# Designing a minibinder against an ABC transporter ATPase

The target is the ATPase component of an ABC-type transporter from Actinomycetes.

Target sequence: MAIIECEDITVRHPHAPTPAVSGLSTFVEQGEWLNIVGPNGCGKSTLLHAFAQVLSLESGRLKMGEGDVEKHFAFGLKAAKQRRFFARTVALMPQNPTIPAGLSVFDYVLLGRHPHSYAPGRADDEIVKRCLADLKLEHFSDRGLDELSGGERQRVSLARALAQEPRIVLLDEPTSALDIGHAQETLELIDAIRHRLGLTVIAAMHDLTLTAQYGDRVLMMNGGRKVFEGTAAEVLTAQRISEIYDATVIVEVIDGRPVVIPQRSH

Starting binder: MKKKKKKKRQQRYPRAIVKYVRSPLRQNRDEDDDEDGLSFDVLFLIDQLRYFLEQNDDDDEDVEEVIREVER

Folding the sequences together gives this model.
Amino acid sequence: MAIIECEDITVRHPHAPTPAVSGLSTFVEQGEWLNIVGPNGCGKSTLLHAFAQVLSLESGRLKMGEGDVEKHFAFGLKAAKQRRFFARTVALMPQNPTIPAGLSVFDYVLLGRHPHSYAPGRADDEIVKRCLADLKLEHFSDRGLDELSGGERQRVSLARALAQEPRIVLLDEPTSALDIGHAQETLELIDAIRHRLGLTVIAAMHDLTLTAQYGDRVLMMNGGRKVFEGTAAEVLTAQRISEIYDATVIVEVIDGRPVVIPQRSH
Amino acid sequence: MKKKKKKKRQQRYPRAIVKYVRSPLRQNRDEDDDEDGLSFDVLFLIDQLRYFLEQNDDDDEDVEEVIREVER
């Protein structure tokens, strides 16, 4: 059963002369991990922000869970009820999380409880502690966000998203600040949490080899449009990567998974 | 003792909201903020600040100012 259904969606940033996402159709099954790939500026983050309802649709239809997404945000009581429904359904880990001065890790993750309580209490504290433990962050609880590395802040941002108890987690380049060991650990934790809770994961991914190692399907974008979709092996071919990324690579398939290897010009 | 603990806790969460909301407004003034307005979690947090103001007898000018800045 699809938990996300996109039909010809178009998304434009305010005042932009052209859409950042144009006529995109896809679906995501419940519990699936979809990776979105493509060159910088191709619309990956814009698509995630439309799913997160940070950006409105210009046209098309989007359904998430059992709820149709309205094309425009509104303020007021009616909008507040709609925002609460989707905040219990979808959570975003942004690429560059805000770094508030003097806010502790615990208090930052507690902000993720907003869809469930106007005045978080002990039950919400226990959920926050659990989210921190799930991501191996329990030792950072009392630290200020400004005391953390970029990679630690990214993992804390993921903890805040999980504190919403969503059905869908949107990850905007979740490993961009991490070395290979920390990137592997983070993706392993996400996958374990996904299977334990039955979460649907949509990740905008930079590293094409990690894209092949983690997740179920790949959606490749270029110029704001979907250009390929399928398994990592079907999508991540040397020819397609070279054309779309304007790069020189070879691709080796190891244990059924593509490994993308940049080649020097000689 | 329980009353005192509850009062201190009630102030902690609204303060965390103010700190969070003001960081993007102060640090990202020069960035392109016209990406269809603010993120959806900020709008929820503002609704929670309004709830906080309704529950307090005292004015909280920081909370009121943050709400005005977001709604502008």

The structures and effects described here are unverified predictions from a structural model, and none has been measured.

1. With D34E+F40L+D41S+F44V applied, predicted binding is enhanced. The starting design has no reliable placement, but this mutant settles its second helix against the target. L40 rests against target R83, F86 and A87, V44 meets R83, R84 and H114, and S41 hydrogen-bonds to H114 and Q164. E34, in the binder's loop, makes no lasting contact. Smaller side chains may let the helix approach more closely, though no replacement is tested alone. All four are carried forward.

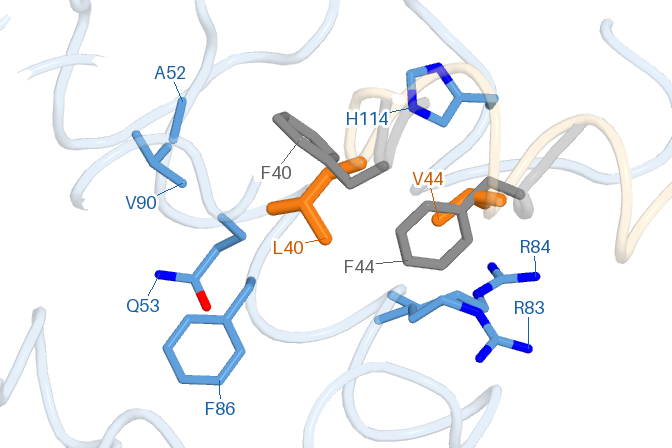
F40L and F44V near target R83, R84, F86 and H114, with old side chains in gray, new ones in orange and target residues in blue. Each close-up shows one of several predicted models, with close polar atoms joined by dashes; the text goes by what most predictions agree on, which may be fewer bonds.

2. With D36T+L45K, the binder is predicted to bind far less avidly than the best design so far. D36 had hydrogen-bonded to target H13 and touched L55, while L45 lay against target H114. The mutant has no dependable placement. Shortening the loop side chain or putting a charge where leucine sat could each be responsible, and neither is kept.

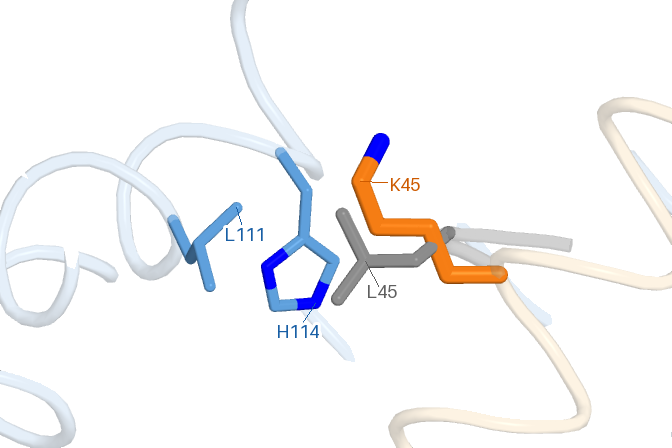
L45K beside target L111 and H114, laid onto the earlier design's pose.

3. In the R12K+A16P variant, the modelled hold is far weaker, and the binder no longer docks convincingly. R12 had formed a salt bridge with target D107, and A16 grazed target L103 and L111. Lysine keeps the charge with less reach, while proline may disrupt the binder's first helix. Both replacements are dropped.

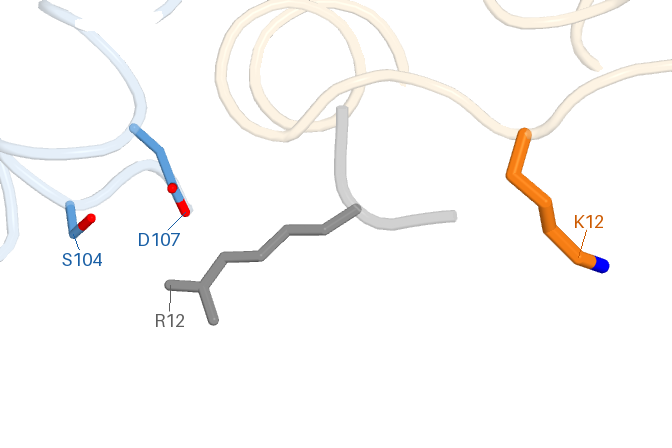
R12K near target S104 and D107, laid onto the earlier design's pose.

4. For R12S+L40F+L45Y+D47E, predicted binding moves sharply downward, with no trustworthy complex. Serine cannot maintain the salt bridge to target D107, and the longer glutamate may disturb the one from D47 to target R83. Aromatic rings could also crowd the leucine sites beside target F86 and H114. The causes cannot be separated, and the mutant is set aside.

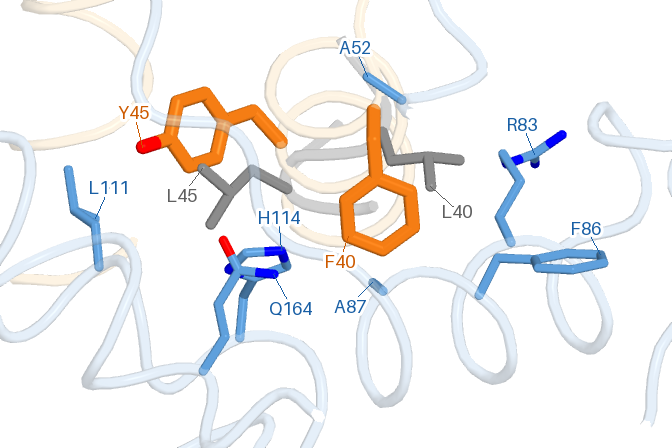
L40F and L45Y near target R83, F86 and H114, laid onto the earlier design's pose.

5. With P24Q+S41E+Q55E applied, predicted binding is greatly enhanced. E41 gives up serine's hydrogen bonds but stays against target H114 and reaches R160 for a salt bridge. Q24 hydrogen-bonds to target T98, which proline only touched, and probably suits the helix better. Position 55 makes no steady contact either way. Elsewhere, binder R9 pairs with target D125, Y20 hydrogen-bonds to R160, and S23 meets P100. This becomes the best design so far.

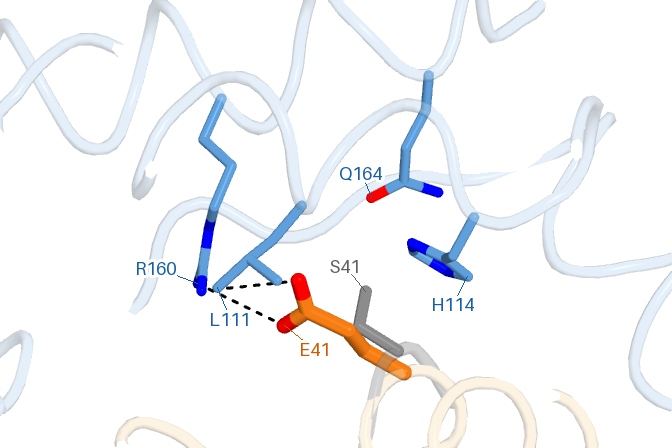
S41E among target L111, H114, R160 and Q164.

6. With Y20M+R50I, the binder is expected to bind far less avidly, and its placement becomes uncertain. Y20 had nestled against target Y108, L111 and R160, donating or accepting a hydrogen bond at R160 that methionine is poorly suited to replace. Removing R50 from the vicinity of the similarly charged target R83 ought to ease repulsion, so the old contacts explain the result only partly. Neither replacement stays.

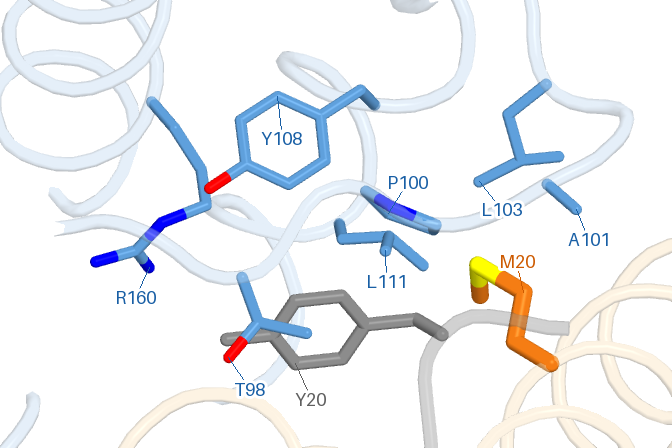
Y20M near target P100, Y108, L111 and R160.

7. In the Y20L+L40N variant, the predicted hold is stronger. L20 trades tyrosine's contacts with target Y108 and R160 for T98 and P100, while keeping L111, so the tyrosine hydrogen bond appears dispensable. N40 stays against target R83 and F86 and adds a hydrogen bond to the R83 backbone. Binder A16 also settles against target L103 and L111, and Q24 against T98, although Q27 loses some contact there. Both replacements are carried forward.

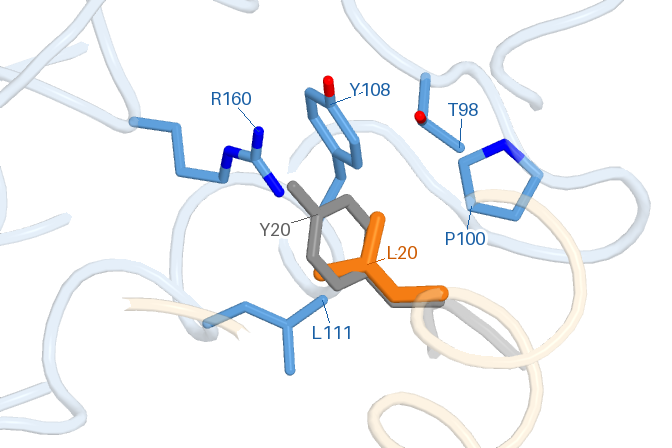
Y20L near target T98, P100, Y108, L111 and R160.

8. For D36N+L45A+Q48S, computed binding falls steeply. Q48 had hydrogen-bonded to the backbone of target H114 and S117, whereas the shorter serine only touches Y118. A45 scarcely reaches target H114, and N36 merely brushes P14 and L55. Binder Y13 gains contacts with the H114 backbone and Y118, but these apparently cannot make up for the losses. The mutant is discarded.

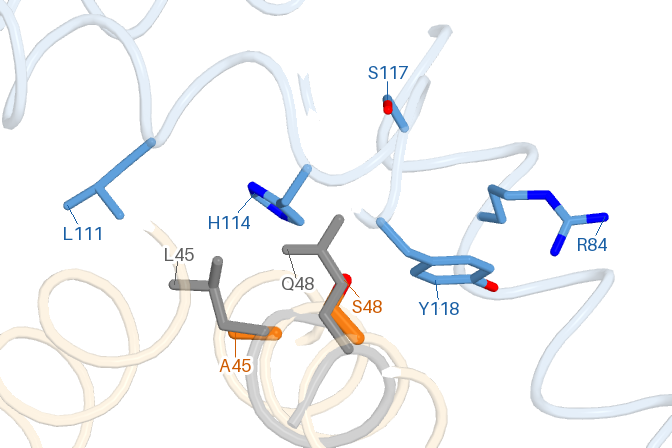
Q48S and L45A near target H114, S117 and Y118.

9. With R9M+R12V+K19R+D47R applied, predicted binding is greatly reduced, and no reliable complex forms. The replacements remove salt bridges to target D125, D107 and R83, with R47 bringing a positive charge toward R83. K19's hydrogen bond to the backbone of target G102 may also suffer. Lost charge pairing is a plausible cause, and nothing is retained.

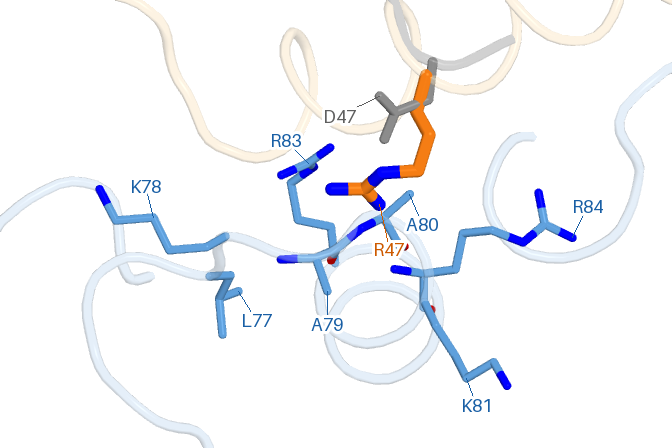
D47R near target A80, R83 and R84, laid onto the earlier design's pose.

10. With Y13Q+A16D+K19H+Q24N, the binder is predicted to bind far less avidly, without a credible placement. Y13 had covered target L110, L111 and P120, and A16 sat against L103 and L111. Glutamine and a charged aspartate are likely poor partners for this oily patch. The shorter H19 and N24 also put the hydrogen bonds to target G102 and T98 at risk. All four are dropped.

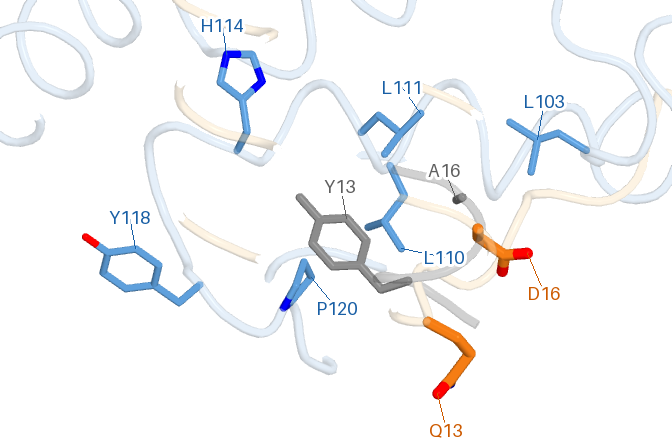
Y13Q and A16D near target L103, L110, L111 and P120, laid onto the earlier design's pose.

11. In the D32G+L43R variant, the modelled hold is stronger. R43 lies against target R83, as leucine did, and also hydrogen-bonds to the L77 backbone, which may outweigh the repulsion between the arginines. Position 32 has no steady target contact before or after, but glycine could relax the loop, where binder E35 now meets target P14. The pair is carried forward.

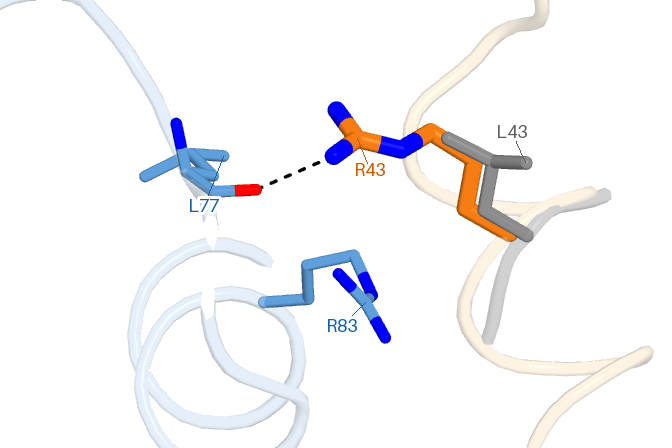
L43R beside target L77 and R83.

12. For Y13F+I17V+Y51E, predicted binding moves downward. F13 keeps tyrosine's contacts and adds target H114 and Y118, V17 sits closer to L111, and E51 still touches Y118. These local changes do not explain the decline. Losses elsewhere might: binder L20 leaves target R160, N40 leaves F86, and R43 loses its hydrogen bond to L77. The best design so far stands.

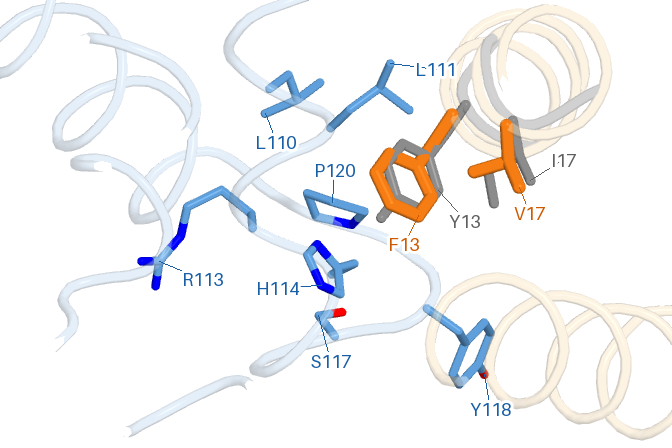
Y13F and I17V near target L110, L111, H114, Y118 and P120.

13. With R9P+N40H applied, computed binding is greatly reduced. H40 preserves asparagine's contacts and adds target A87, while P9 loses only a glancing touch with target P120 and G121. That accounts for little of so large a drop. Proline may distort the first helix, or histidine may shift the second, since binder L20 loses target R160 and R43 loses its bond to L77. Neither replacement is kept.

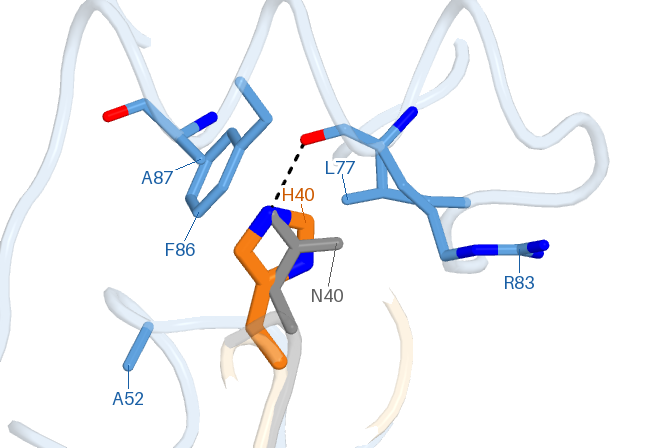
N40H among target L77, R83, F86 and A87.

14. With Q27K+G37D, the binder is expected to bind less avidly. K27 keeps glutamine's hydrogen bond to the backbone of target N96 but loses the one to T98. D37 only skims target V54 and S56, and its binder neighbor D36 lets go of target H13 and L55, perhaps because the loop needs glycine's flexibility. The mutant is set aside.

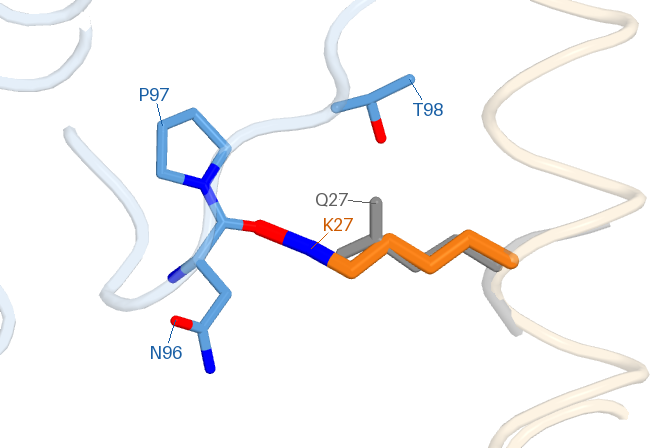
Q27K beside target N96, P97 and T98.

15. In the Y13F+D33F variant, the predicted hold is essentially unchanged. F13 again extends to target H114 and Y118, position 33 still makes no lasting contact, and binder R43 loses its bond to target L77. The tyrosine hydroxyl seems unnecessary, which suggests that Y13F alone does not explain mutant 12. Neither replacement is adopted.

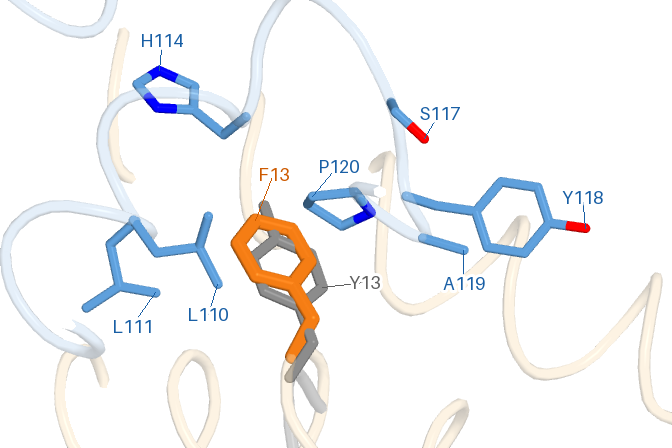
Y13F near target L110, L111, H114, Y118 and P120.

16. For Q27Y+V44T, modelled binding declines. Y27 only brushes target N96 and T98, where glutamine made hydrogen bonds. T44 is about the size of valine but keeps only target H114, perhaps because its hydroxyl is less suited to the hydrocarbon portions of R83 and R84. Binder L20, Q24 and N40 also lose contacts, and both replacements are dropped.

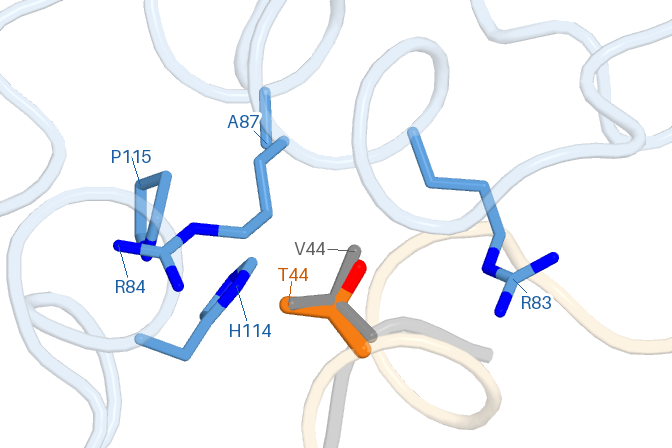
V44T near target R83, R84 and H114.

17. With L20I+Q24N applied, predicted binding is reduced. I20 keeps target P100 and L111 and gains Y108, but loses T98 and R160. N24 retains the hydrogen bond to target T98 without glutamine's broader contact. Branching and length appear to matter even in such conservative replacements, and neither is kept.

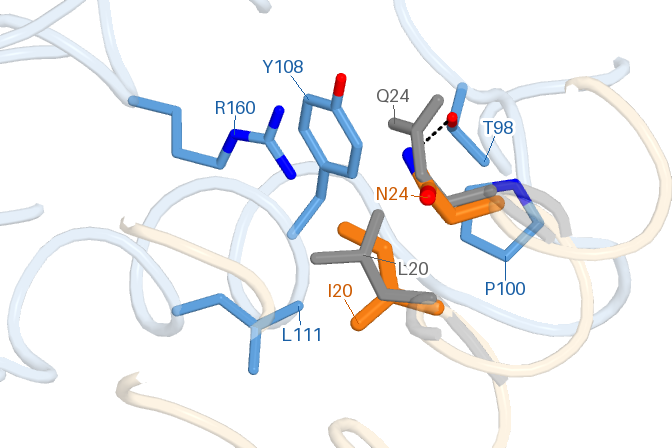
L20I and Q24N near target T98, P100, Y108, L111 and R160.

The best design overall is mutant 11, which has a confidently modelled interface and is predicted to bind far better than the start. It carries Y20L+P24Q+D32G+D34E+F40N+D41E+L43R+F44V+Q55E.

Final binder: MKKKKKKKRQQRYPRAIVKLVRSQLRQNRDEGDEEDGLSNEVRVLIDQLRYFLEENDDDDEDVEEVIREVER

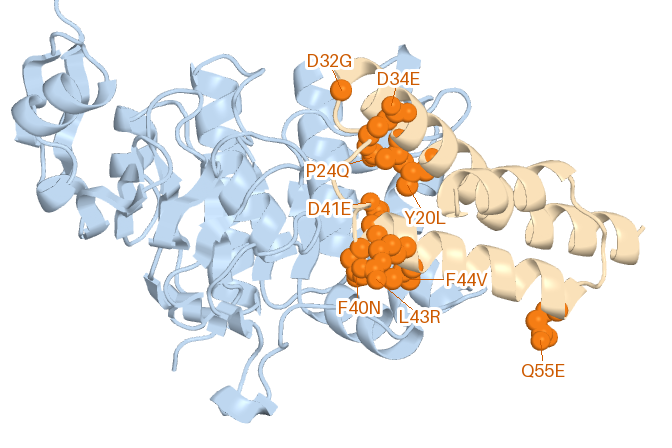
The final complex, with the target in pale blue, the binder in pale orange and side chains that differ from the start as orange spheres.

Since every mutant combines replacements, individual preferences remain inferences. On the binder's first helix, the predictions favor an aromatic ring at 13, a small nonpolar residue at 16 and leucine at 20, covering the target's oily surface around P100, L103, L110 and L111. Polar anchors flank this patch: R12 pairs with target D107, K19 reaches the G102 backbone, and glutamines at 24 and 27 hydrogen-bond to the N96–T98 stretch.

On the second helix, they favor acidic E41 and D47 opposite target R160 and R83, and nonpolar V44 and L45 against target H114. N40, R43 and Q48 supply hydrogen bonds to the target backbone, and Y51 lies against target Y118. In the loop, E35 and D36 engage target H13–H15, with a flexible G37 beside them.

The models argue against prolines at 9 or 16, polar replacements at 13 and 16, and extra bulk at 40 or 45. They also disfavor breaking the salt bridges at 12 and 47, or shortening the glutamines at 24 and 48.